# Fitting a nanobody to an archaeal UPF0248 protein

How does a binder cover an exposed greasy surface without stranding the charges beside it? On the UPF0248 protein CO114_00780, from unclassified Euryarchaeota, the site mixes aromatic and aliphatic side chains with acids, lysines and open backbone. Covering it displaces water, so any buried polar group needs a new partner. All structures and binding effects here are predicted, and none is measured.

Target sequence: MPTAKEVLNKIKWSKDIKKAEIWYLHRGAPNNTIVISGNDIVSLHHSFMELEGETMIPYHRLLKIFYDGKLVWERR

Starting nanobody: QVQLVESGGGLVQAGDSLRLSCAASGRTFSILLMAWFRQAPGKEREFVAAISLITGLTYYADSVRGRFTISKDNAKNTVNLRMNSLKSEDTAIYYCAAVDLENYEGGFSPEGYDYWGQGTQVTVSS

Structure prediction before any mutation:
């Protein structure tokens, strides 16, 4: 099964990152989940994705990735 | 629970425009996605358009892309569907639907949505 990083890179380079919706773990948010659009990703690094405002989210905190409304990756 | 109330349906001529609204009330803080579905006589309910209340991302069925626009008004917990260039094949009951973030598993099948409105009739005469 592909990793979250591999899925995000595939979307970025072979599809349309603007159609991605990414869920990540955040204590204190409703359902401990923050939801972002692929437009919010500034860069994909080795171990984390960088968001605007210099926010760095490690890939192991990702919960789900949707592309064009369809689930394409989910944390086990 | 969440209640959804559609409005704006009616009888129009082909080529006309119409605007549907869906107001959400109740425990709406957990809703991820609001959507429009439609059901023509003798057919199954089909997806029309959806919008994420969190990210603002929009999704459209191919049959309406370019003609319909979904938008949200966060201040009123309202989602609107602006329907331009209406055709007789757009005749249907239009349903507003919503799904909680915790229950969403992707896709646009009717079975994946938690809350439904009563529907509003749109009739397009040729």
């Amino acid at each position: 099964m592909p990793t979250a990083k591999e899925v995000l890179n595939k979307i970025k380079w072979s599809k349309d990152i603007k159609k991605a919706e990414i869920w990540y773990l955040h204590r204190g948010a409703p359902n401990n989940t923050i939801v972002i659009s692929g437009n919010d990703i500034v860069s994909l690094h080795h171990s984390f994705m960088e968001l605007e405002g210099e926010t760095m989210i490690p890939y192991h905190r990702l919960l789900k990735i949707f592309y064009d409304g369809k689930l394409v990756w989910e944390r086990r | 629970q969440v209640q959804l109330v559609e409005s704006g349906g009616g009888l129009v001529q082909a080529g006309d425009s119409l605007r549907l609204s869906c107001a959400a009330s109740g425990r709406t803080f957990s809703i991820l996605l609001m959507a429009w579905f439609r059901q023509a006589p003798g057919k199954e309910r089909e997806f029309v358009a959806a919008i994420s209340l969190i990210t603002g991302l929009t999704y459209y069925a191919d049959s309406v892309r370019g003609r319909f626009t979904i938008s949200k008004d966060n201040a009123k917990n309202t989602v609107n569907l602006r329907m331009n260039s209406l055709k007789s094949e757009d005749t249907a009951i239009y349903y507003c639907a919503a799904v909680d973030l915790e229950n969403y598993e992707g896709g646009f099948s009717p079975e994946g949505y938690d809350y439904w409105g009563q529907g509003t009739q749109v009739t397009v005469s040729s």

Numbering runs sequentially along each chain and follows no antibody scheme. Residues belong to the binder unless marked as the target's. Each step edits the parent, the best design so far, and only an improvement replaces it.

## The aromatic patch and its neighbours

Problem 1. Does Y104→F improve affinity for the target?

Solution. No, predicted affinity drops sharply. In the parent, Y104 in CDR3 lies against target F66 and hydrogen-bonds to the backbone of target G69. Phenylalanine keeps the ring but lacks the hydroxyl, and no reliable pose emerges. The ring alone appears insufficient.

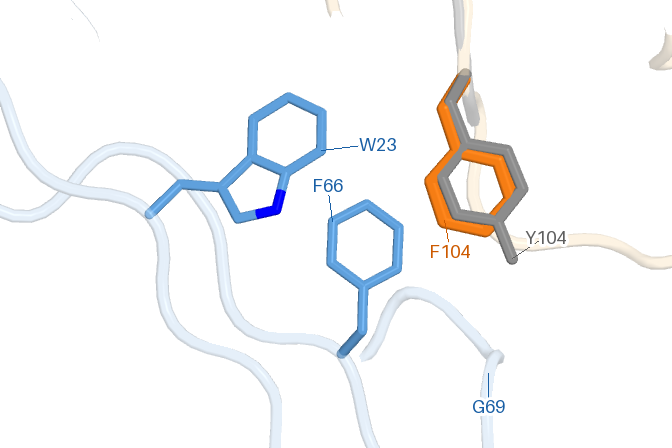
Y104→F overlaid on the parent's pose near target W23, F66 and G69, with the old side chain gray, the new one orange and target residues blue. Only one of the repeated predictions is pictured each time, with dashes for its possible hydrogen bonds; the description keeps to bonds found in a majority of the models.

Problem 2. With L101→D and F108→S, would the binder hold the target more firmly?

Solution. No, far less firmly in the prediction. Within CDR3, L101 covers target W23 and T33, while F108 rests on target G69. The variant's placement is uncertain. Both edits trade greasy surface for small polar groups, and either could be responsible.

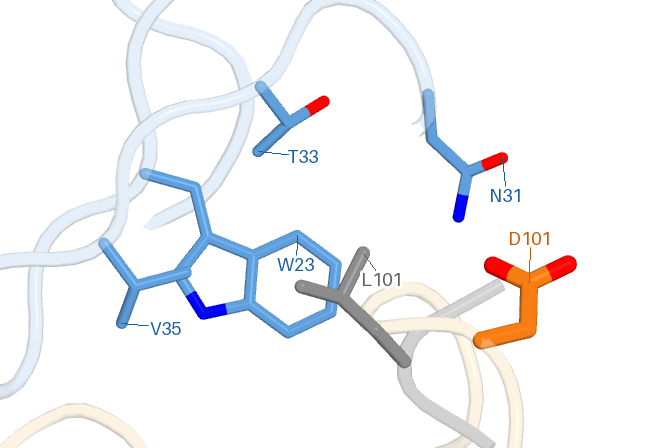
L101→D overlaid on the parent's pose near target W23, N31, T33 and V35.

Problem 3. Does the variant with T55→L, L57→W and Y59→G hold on more tightly?

Solution. Seemingly not; its predicted grip loosens greatly. In CDR2, T55 hydrogen-bonds to target E21 and nestles against it and target V35, I36 and S37. L57 also meets target E21, and Y59 covers target D68 and G69. No dependable pose survives. The lost hydroxyl, added bulk and missing ring are all suspects.

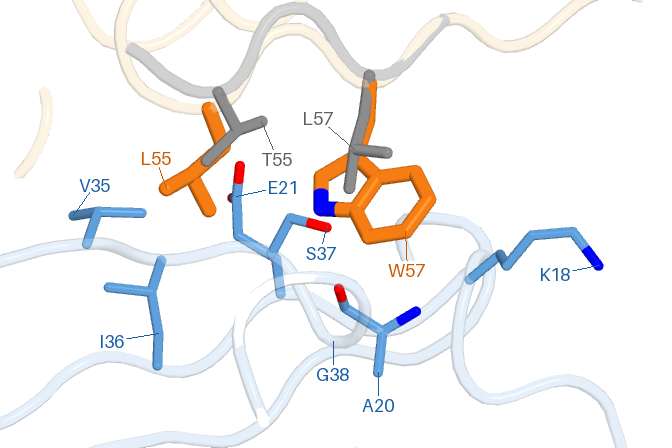
T55→L and L57→W overlaid on the parent's pose near target E21, V35, I36 and S37.

Problem 4. What do L101→M and F108→M do to affinity?

Solution. They reduce predicted affinity steeply. Methionine is still nonpolar, yet the variant finds no convincing fit. Leucine's branch against target W23, or phenylalanine's flat face against target G69, may supply a shape that a flexible chain cannot.

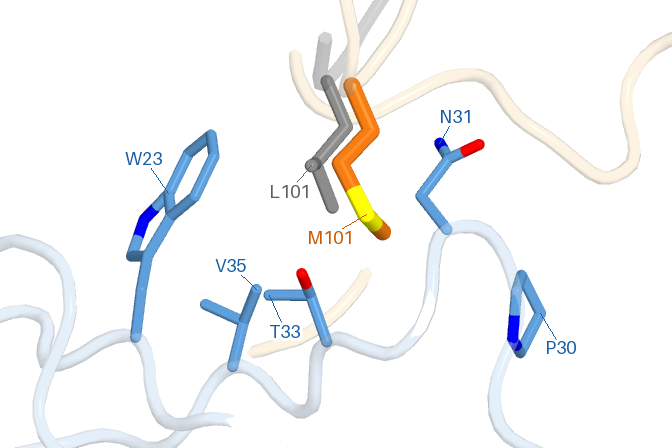
L101→M near target W23, N31, T33 and V35.

## The rim of the site

Problem 5. Could E102→K cost the binder some of its grip?

Solution. No, the predicted grip tightens, and this variant becomes the parent. Old and new side chains alike only graze target N31 from CDR3. The charge reversal may act at longer range or on the loop itself, but the contacts do not explain the gain.

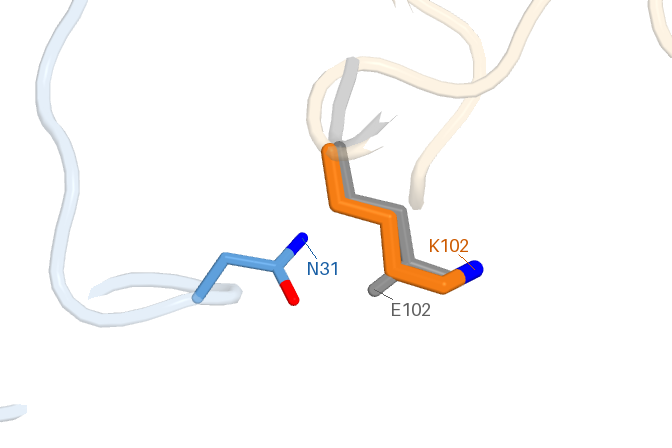
E102→K beside target N31.

Problem 6. Do F29→S, S52→N and E105→Q improve affinity?

Solution. Yes, predicted affinity improves, and all three edits carry forward. Position 29 in CDR1 has no lasting target contact either way. In CDR2, N52 keeps serine's hydrogen bond to target E21. In CDR3, Q105 brushes target F66 and L71 as glutamate did, and now target K64 too. Removing a charge beside those nonpolar residues may help, though no edit is tested alone.

Elsewhere, L32 in CDR1 gains packing against target V35. T55 loses its bond and packing with target E21, and Y104 its bond to target G69. That bond is therefore apparently dispensable, leaving the hydroxyl's role in step 1 unsettled.

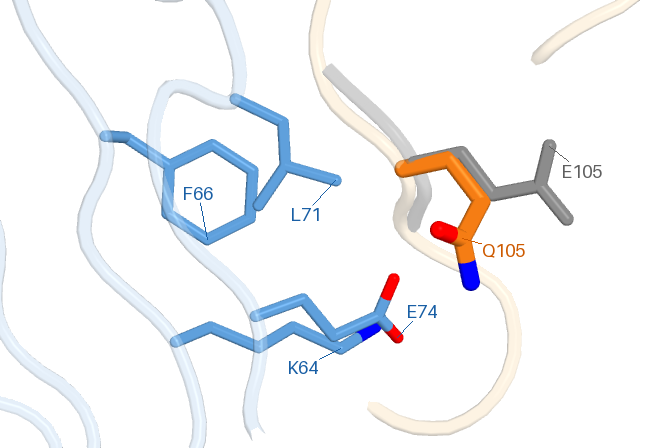
E105→Q near target K64, F66, L71 and E74.

## The strand surface and its flanks

Problem 7. With L32→V, T55→N and F108→L, would the binder hold more firmly?

Solution. No, it is expected to hold much less firmly. The parent's L32 spans target W23 and V35, T55 lines target V35 to S37, and F108 covers target G69. The variant cannot be placed with confidence. Shorter reach, a more polar group or a lost ring could each spoil the fit.

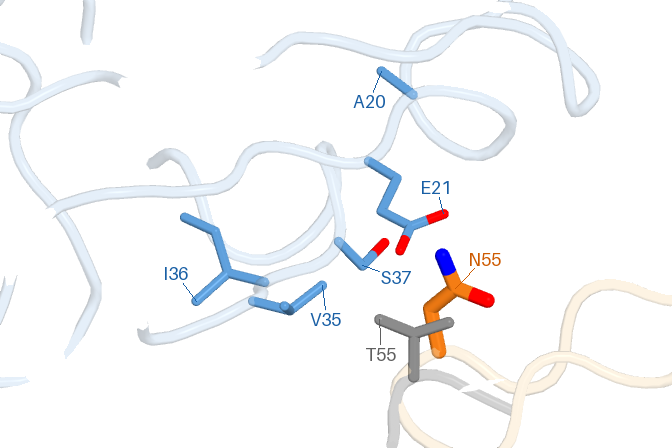
T55→N near target E21, V35, I36 and S37.

Problem 8. Does the Y59→S variant hold on more tightly?

Solution. Seemingly not; its modelled grip loosens drastically, with no trustworthy pose. Serine offers a hydroxyl but cannot reproduce tyrosine's reach or broad contact with target D68 and G69. This lone edit suggests that the large side chain matters, and that Y59→G could have sufficed for the loss in step 3.

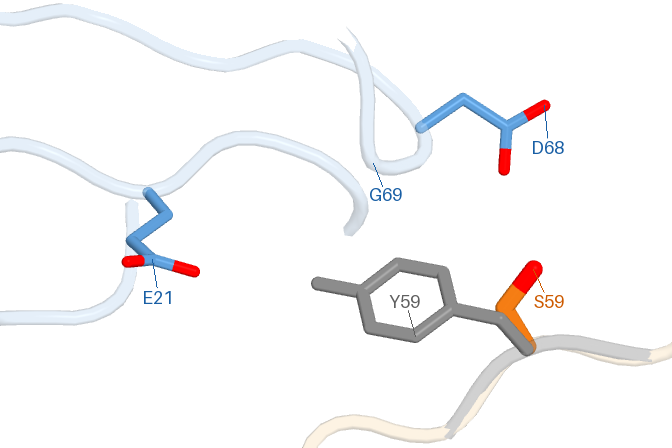
Y59→S overlaid on the parent's pose near target E21, D68 and G69.

Problem 9. What do L32→F, T55→V and L57→Y do to affinity?

Solution. They reduce predicted affinity greatly. F32 keeps target W23 and V35 and adds target E21, while V55 keeps target I36 and S37 but loses target V35. Where L57 makes only glancing contact, Y57 presses against target K18 and K19 and hydrogen-bonds to target S37 and the backbone of target K18 and A20. These additions do not explain the loss, although a ring crowding the target's carboxylate could be costly.

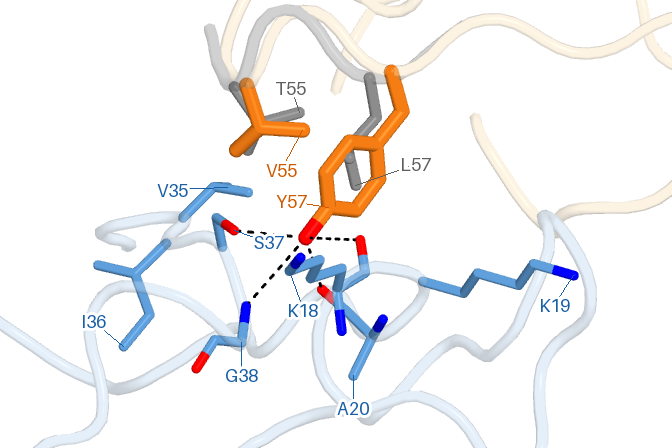
L57→Y and T55→V near target K18, K19, A20, V35, I36 and S37.

Problem 10. Could L57→A and Y104→A cost the binder some grip?

Solution. Yes, the predicted grip loosens severely, and the pose becomes doubtful. L57 only skims the target, whereas Y104 now lies against target W23 and F66. Stripping a ring from that aromatic patch is the likelier cause, but the edits are not separated.

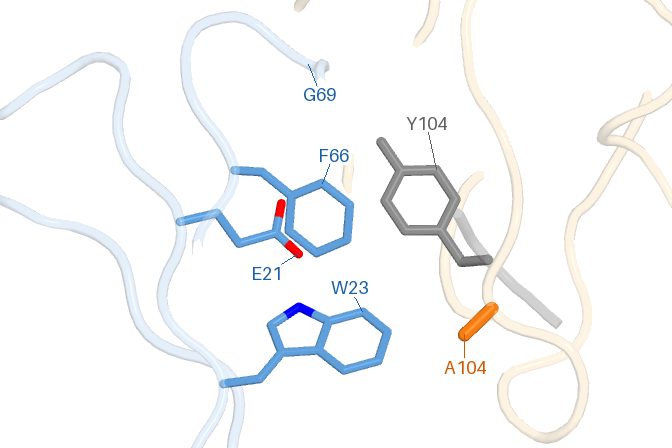
Y104→A overlaid on the parent's pose near target E21, W23, F66 and G69.

## The backbone at target G69

Problem 11. Does G107→L improve affinity?

Solution. No, predicted affinity falls a long way. G107 in CDR3 forms a backbone-to-backbone hydrogen bond with target G69. Leucine keeps the bond and adds packing there, while L57 gains packing and Y59 a hydrogen bond with target E21. However, F108 loses target G69 and L32 loses target V35. The new side chain seems to displace its neighbours.

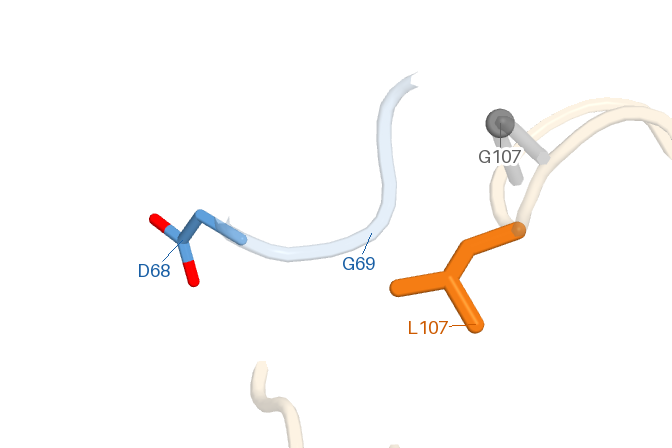
G107→L beside target D68 and G69.

Problem 12. With G107→T, would the binder hold more firmly?

Solution. No, far less firmly as modelled. Threonine loses the backbone bond and scarcely reaches target G69. Y104 regains its bond to that residue, but T55 slips off target V35. Together, these two steps suggest that the close approach needs glycine's small size or backbone freedom.

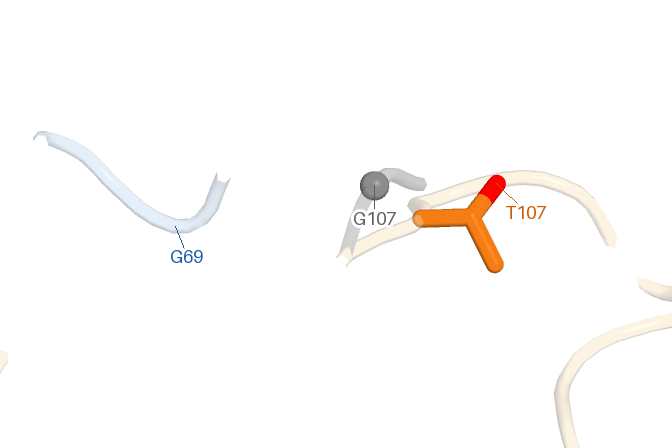
G107→T beside target G69.

## Around target E21

Problem 13. Does the variant with L32→K and T55→V hold on more tightly?

Solution. Seemingly not; its predicted grip is much looser. K32 forms a salt bridge with target E21 and still meets target W23, but gives up target V35. V55 keeps threonine's packing and adds target E21. The salt bridge may not repay the cost of pulling lysine out of water, or the lost hydroxyl at 55 may matter.

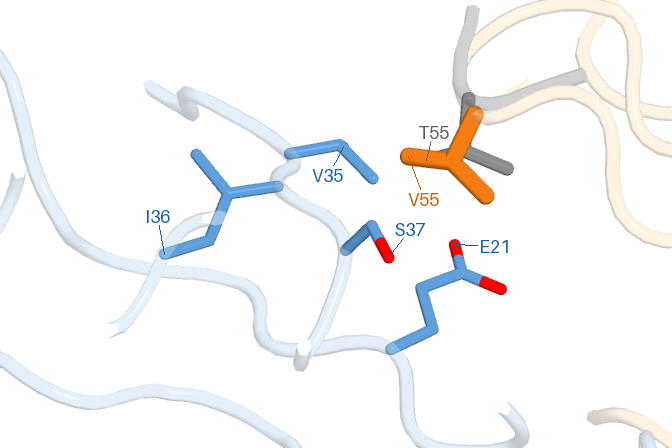
T55→V near target E21, V35, I36 and S37.

Problem 14. What does L57→K do to affinity?

Solution. It reduces predicted affinity heavily, leaving no credible pose. Leucine lightly touches target K18, A20, E21 and S37. Lysine might pair with the acid, but it also brings positive charge near target K18 and K19. Repulsion is a plausible, unconfirmed cause.

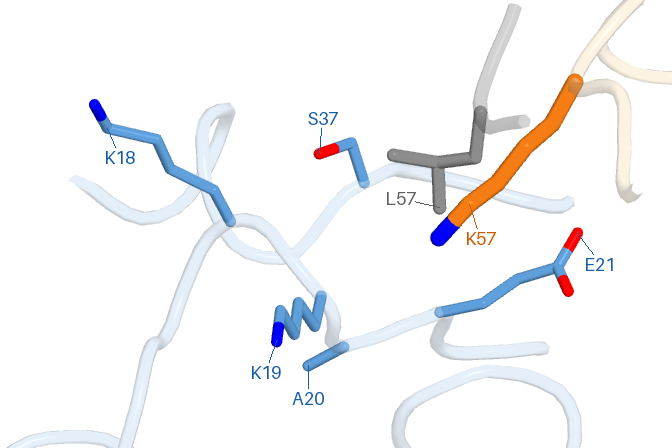
L57→K near target K18, K19, A20, E21 and S37.

## Target W23 and the D68 to K70 stretch

Problem 15. Could F108→Y cost the binder some grip?

Solution. No, the predicted grip stays about as before, so the parent keeps F108. Tyrosine exchanges packing on target G69 for packing on target K70 and a hydrogen bond to the backbone of target D68. The ring seems to tolerate a hydroxyl without profiting from it.

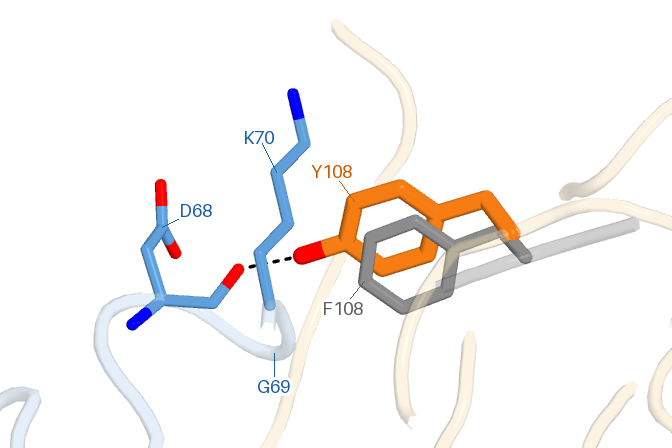
F108→Y near target D68, G69 and K70.

Problem 16. Do L32→I and D100→E improve affinity?

Solution. Yes, predicted affinity improves, and both edits enter the parent. I32 covers target W23 and V35 as leucine did, and neither acid at 100 in CDR3 makes steady target contact. L101 gains packing against target N31, while T55 loses target V35. Isoleucine's different branching or a subtle CDR3 shift could be responsible.

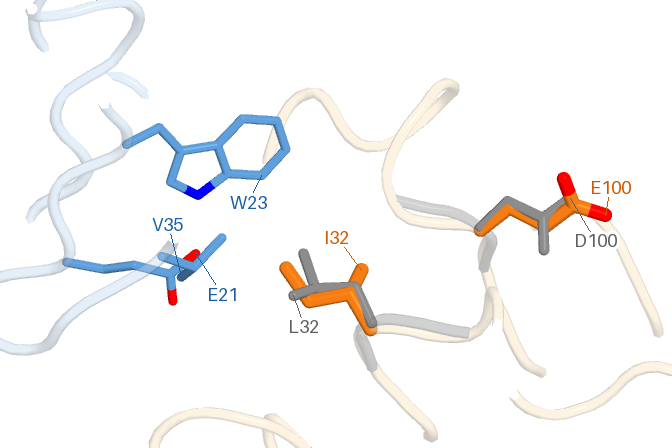
L32→I and D100→E, with target E21, W23 and V35.

Problem 17. With I32→G and F108→H, would the binder hold more firmly?

Solution. No, much less firmly by prediction, and its position is unresolved. Glycine removes the side chain covering target W23 and V35. Histidine offers a smaller, more polar ring where F108 now meets target G69 and K70. Either change could weaken the packing.

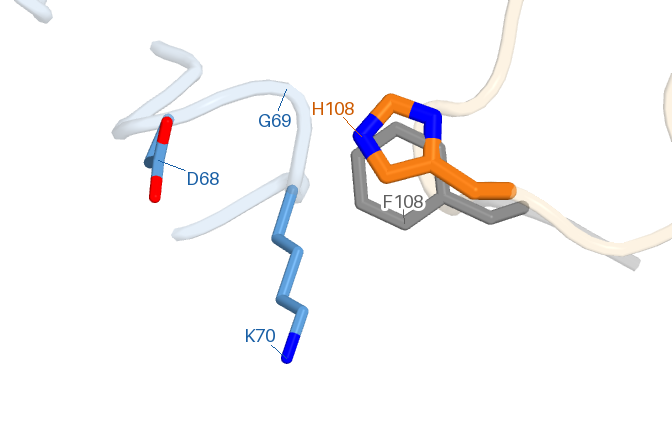
F108→H near target D68, G69 and K70.

Problem 18. Does the variant with I32→V, I54→S and Y104→D hold on more tightly?

Solution. Seemingly not; the computed grip loosens greatly, with no settled pose. In the parent, I32 and CDR2's I54 both cover target V35. Y104 meets target W23 and F66, and its backbone hydrogen-bonds to target K64. All three edits shrink side chains, probably uncovering the nonpolar patch, and aspartate adds a charge beside it.

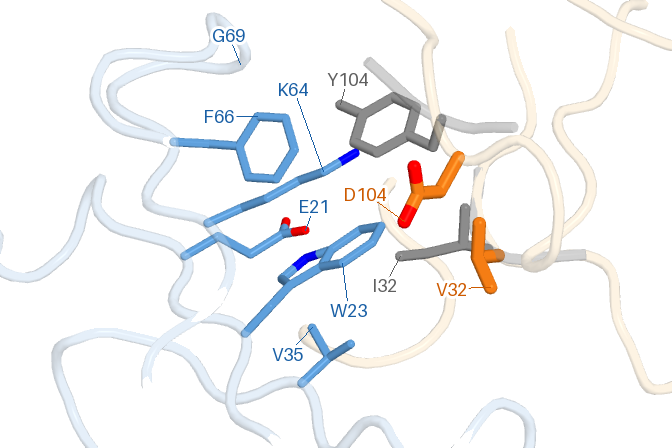
Y104→D and I32→V overlaid on the parent's pose near target W23, V35, K64 and F66.

Problem 19. What do L101→E, K102→R and F108→R do to affinity?

Solution. They reduce predicted affinity sharply. E101 keeps target W23 but loses target N31 and T33, and R102 loses lysine's faint touch on target N31. R108 leaves target G69 and keeps target K70, while adding packing, a salt bridge and a hydrogen bond to the backbone at target D68.

In CDR2, T55 trades target S37 for target V35, and L57 and Y59 engage target E21. The new polar contacts apparently cannot offset the costs, which may include putting an acid against tryptophan.

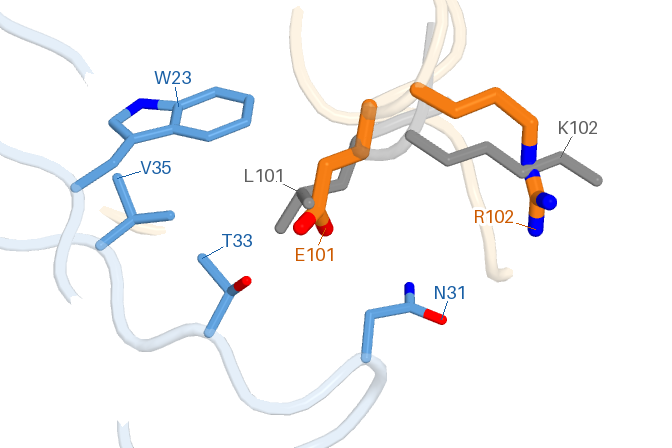
L101→E and K102→R near target W23, N31, T33 and V35.

## The whole interface

The best design comes from step 16 and carries F29→S, L32→I, S52→N, D100→E, E102→K and E105→Q. It is predicted to bind far better than the start, with a confidently modelled interface.

Final sequence: QVQLVESGGGLVQAGDSLRLSCAASGRTSSIILMAWFRQAPGKEREFVAAINLITGLTYYADSVRGRFTISKDNAKNTVNLRMNSLKSEDTAIYYCAAVELKNYQGGFSPEGYDYWGQGTQVTVSS

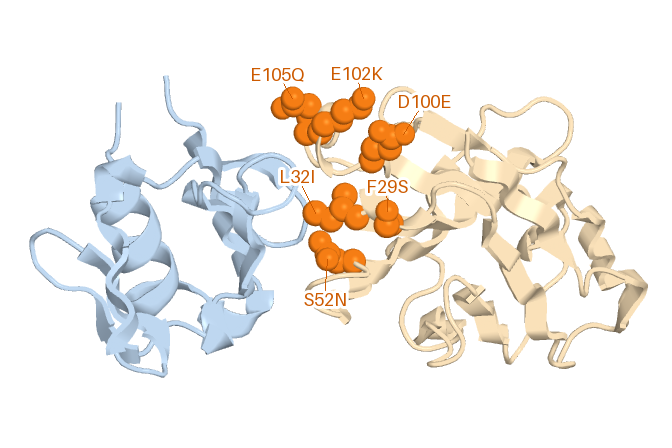
The final complex, with the target pale blue, the binder pale orange and side chains that differ from the start as orange spheres.

## What this target wants

The predictions favor branched nonpolar side chains over the target's strands: I32 on target W23 and V35, I54 on target V35, and L101 on target W23, N31 and T33. Y104 completes the cover on target W23 and F66, where even phenylalanine is a poor substitute.

Along target D68 to K70, they favor tyrosine at 59, glycine at 107 for the close backbone bond, and phenylalanine or tyrosine at 108. At the edges, neutral polar groups serve: N52 hydrogen-bonds to target E21, Q105 to target K64, and T55 fits against target E21, I36 and S37. Lysine is preferred to glutamate at 102, for reasons the contacts do not reveal.

The predictions argue against a side chain at 107, serine at 59 and lysine at 57. With less certainty, because those edits come in groups, they also argue against shrinking or charging the residues that cover target W23 and V35. An extra salt bridge or hydrogen bond is no assurance of better predicted binding on this surface.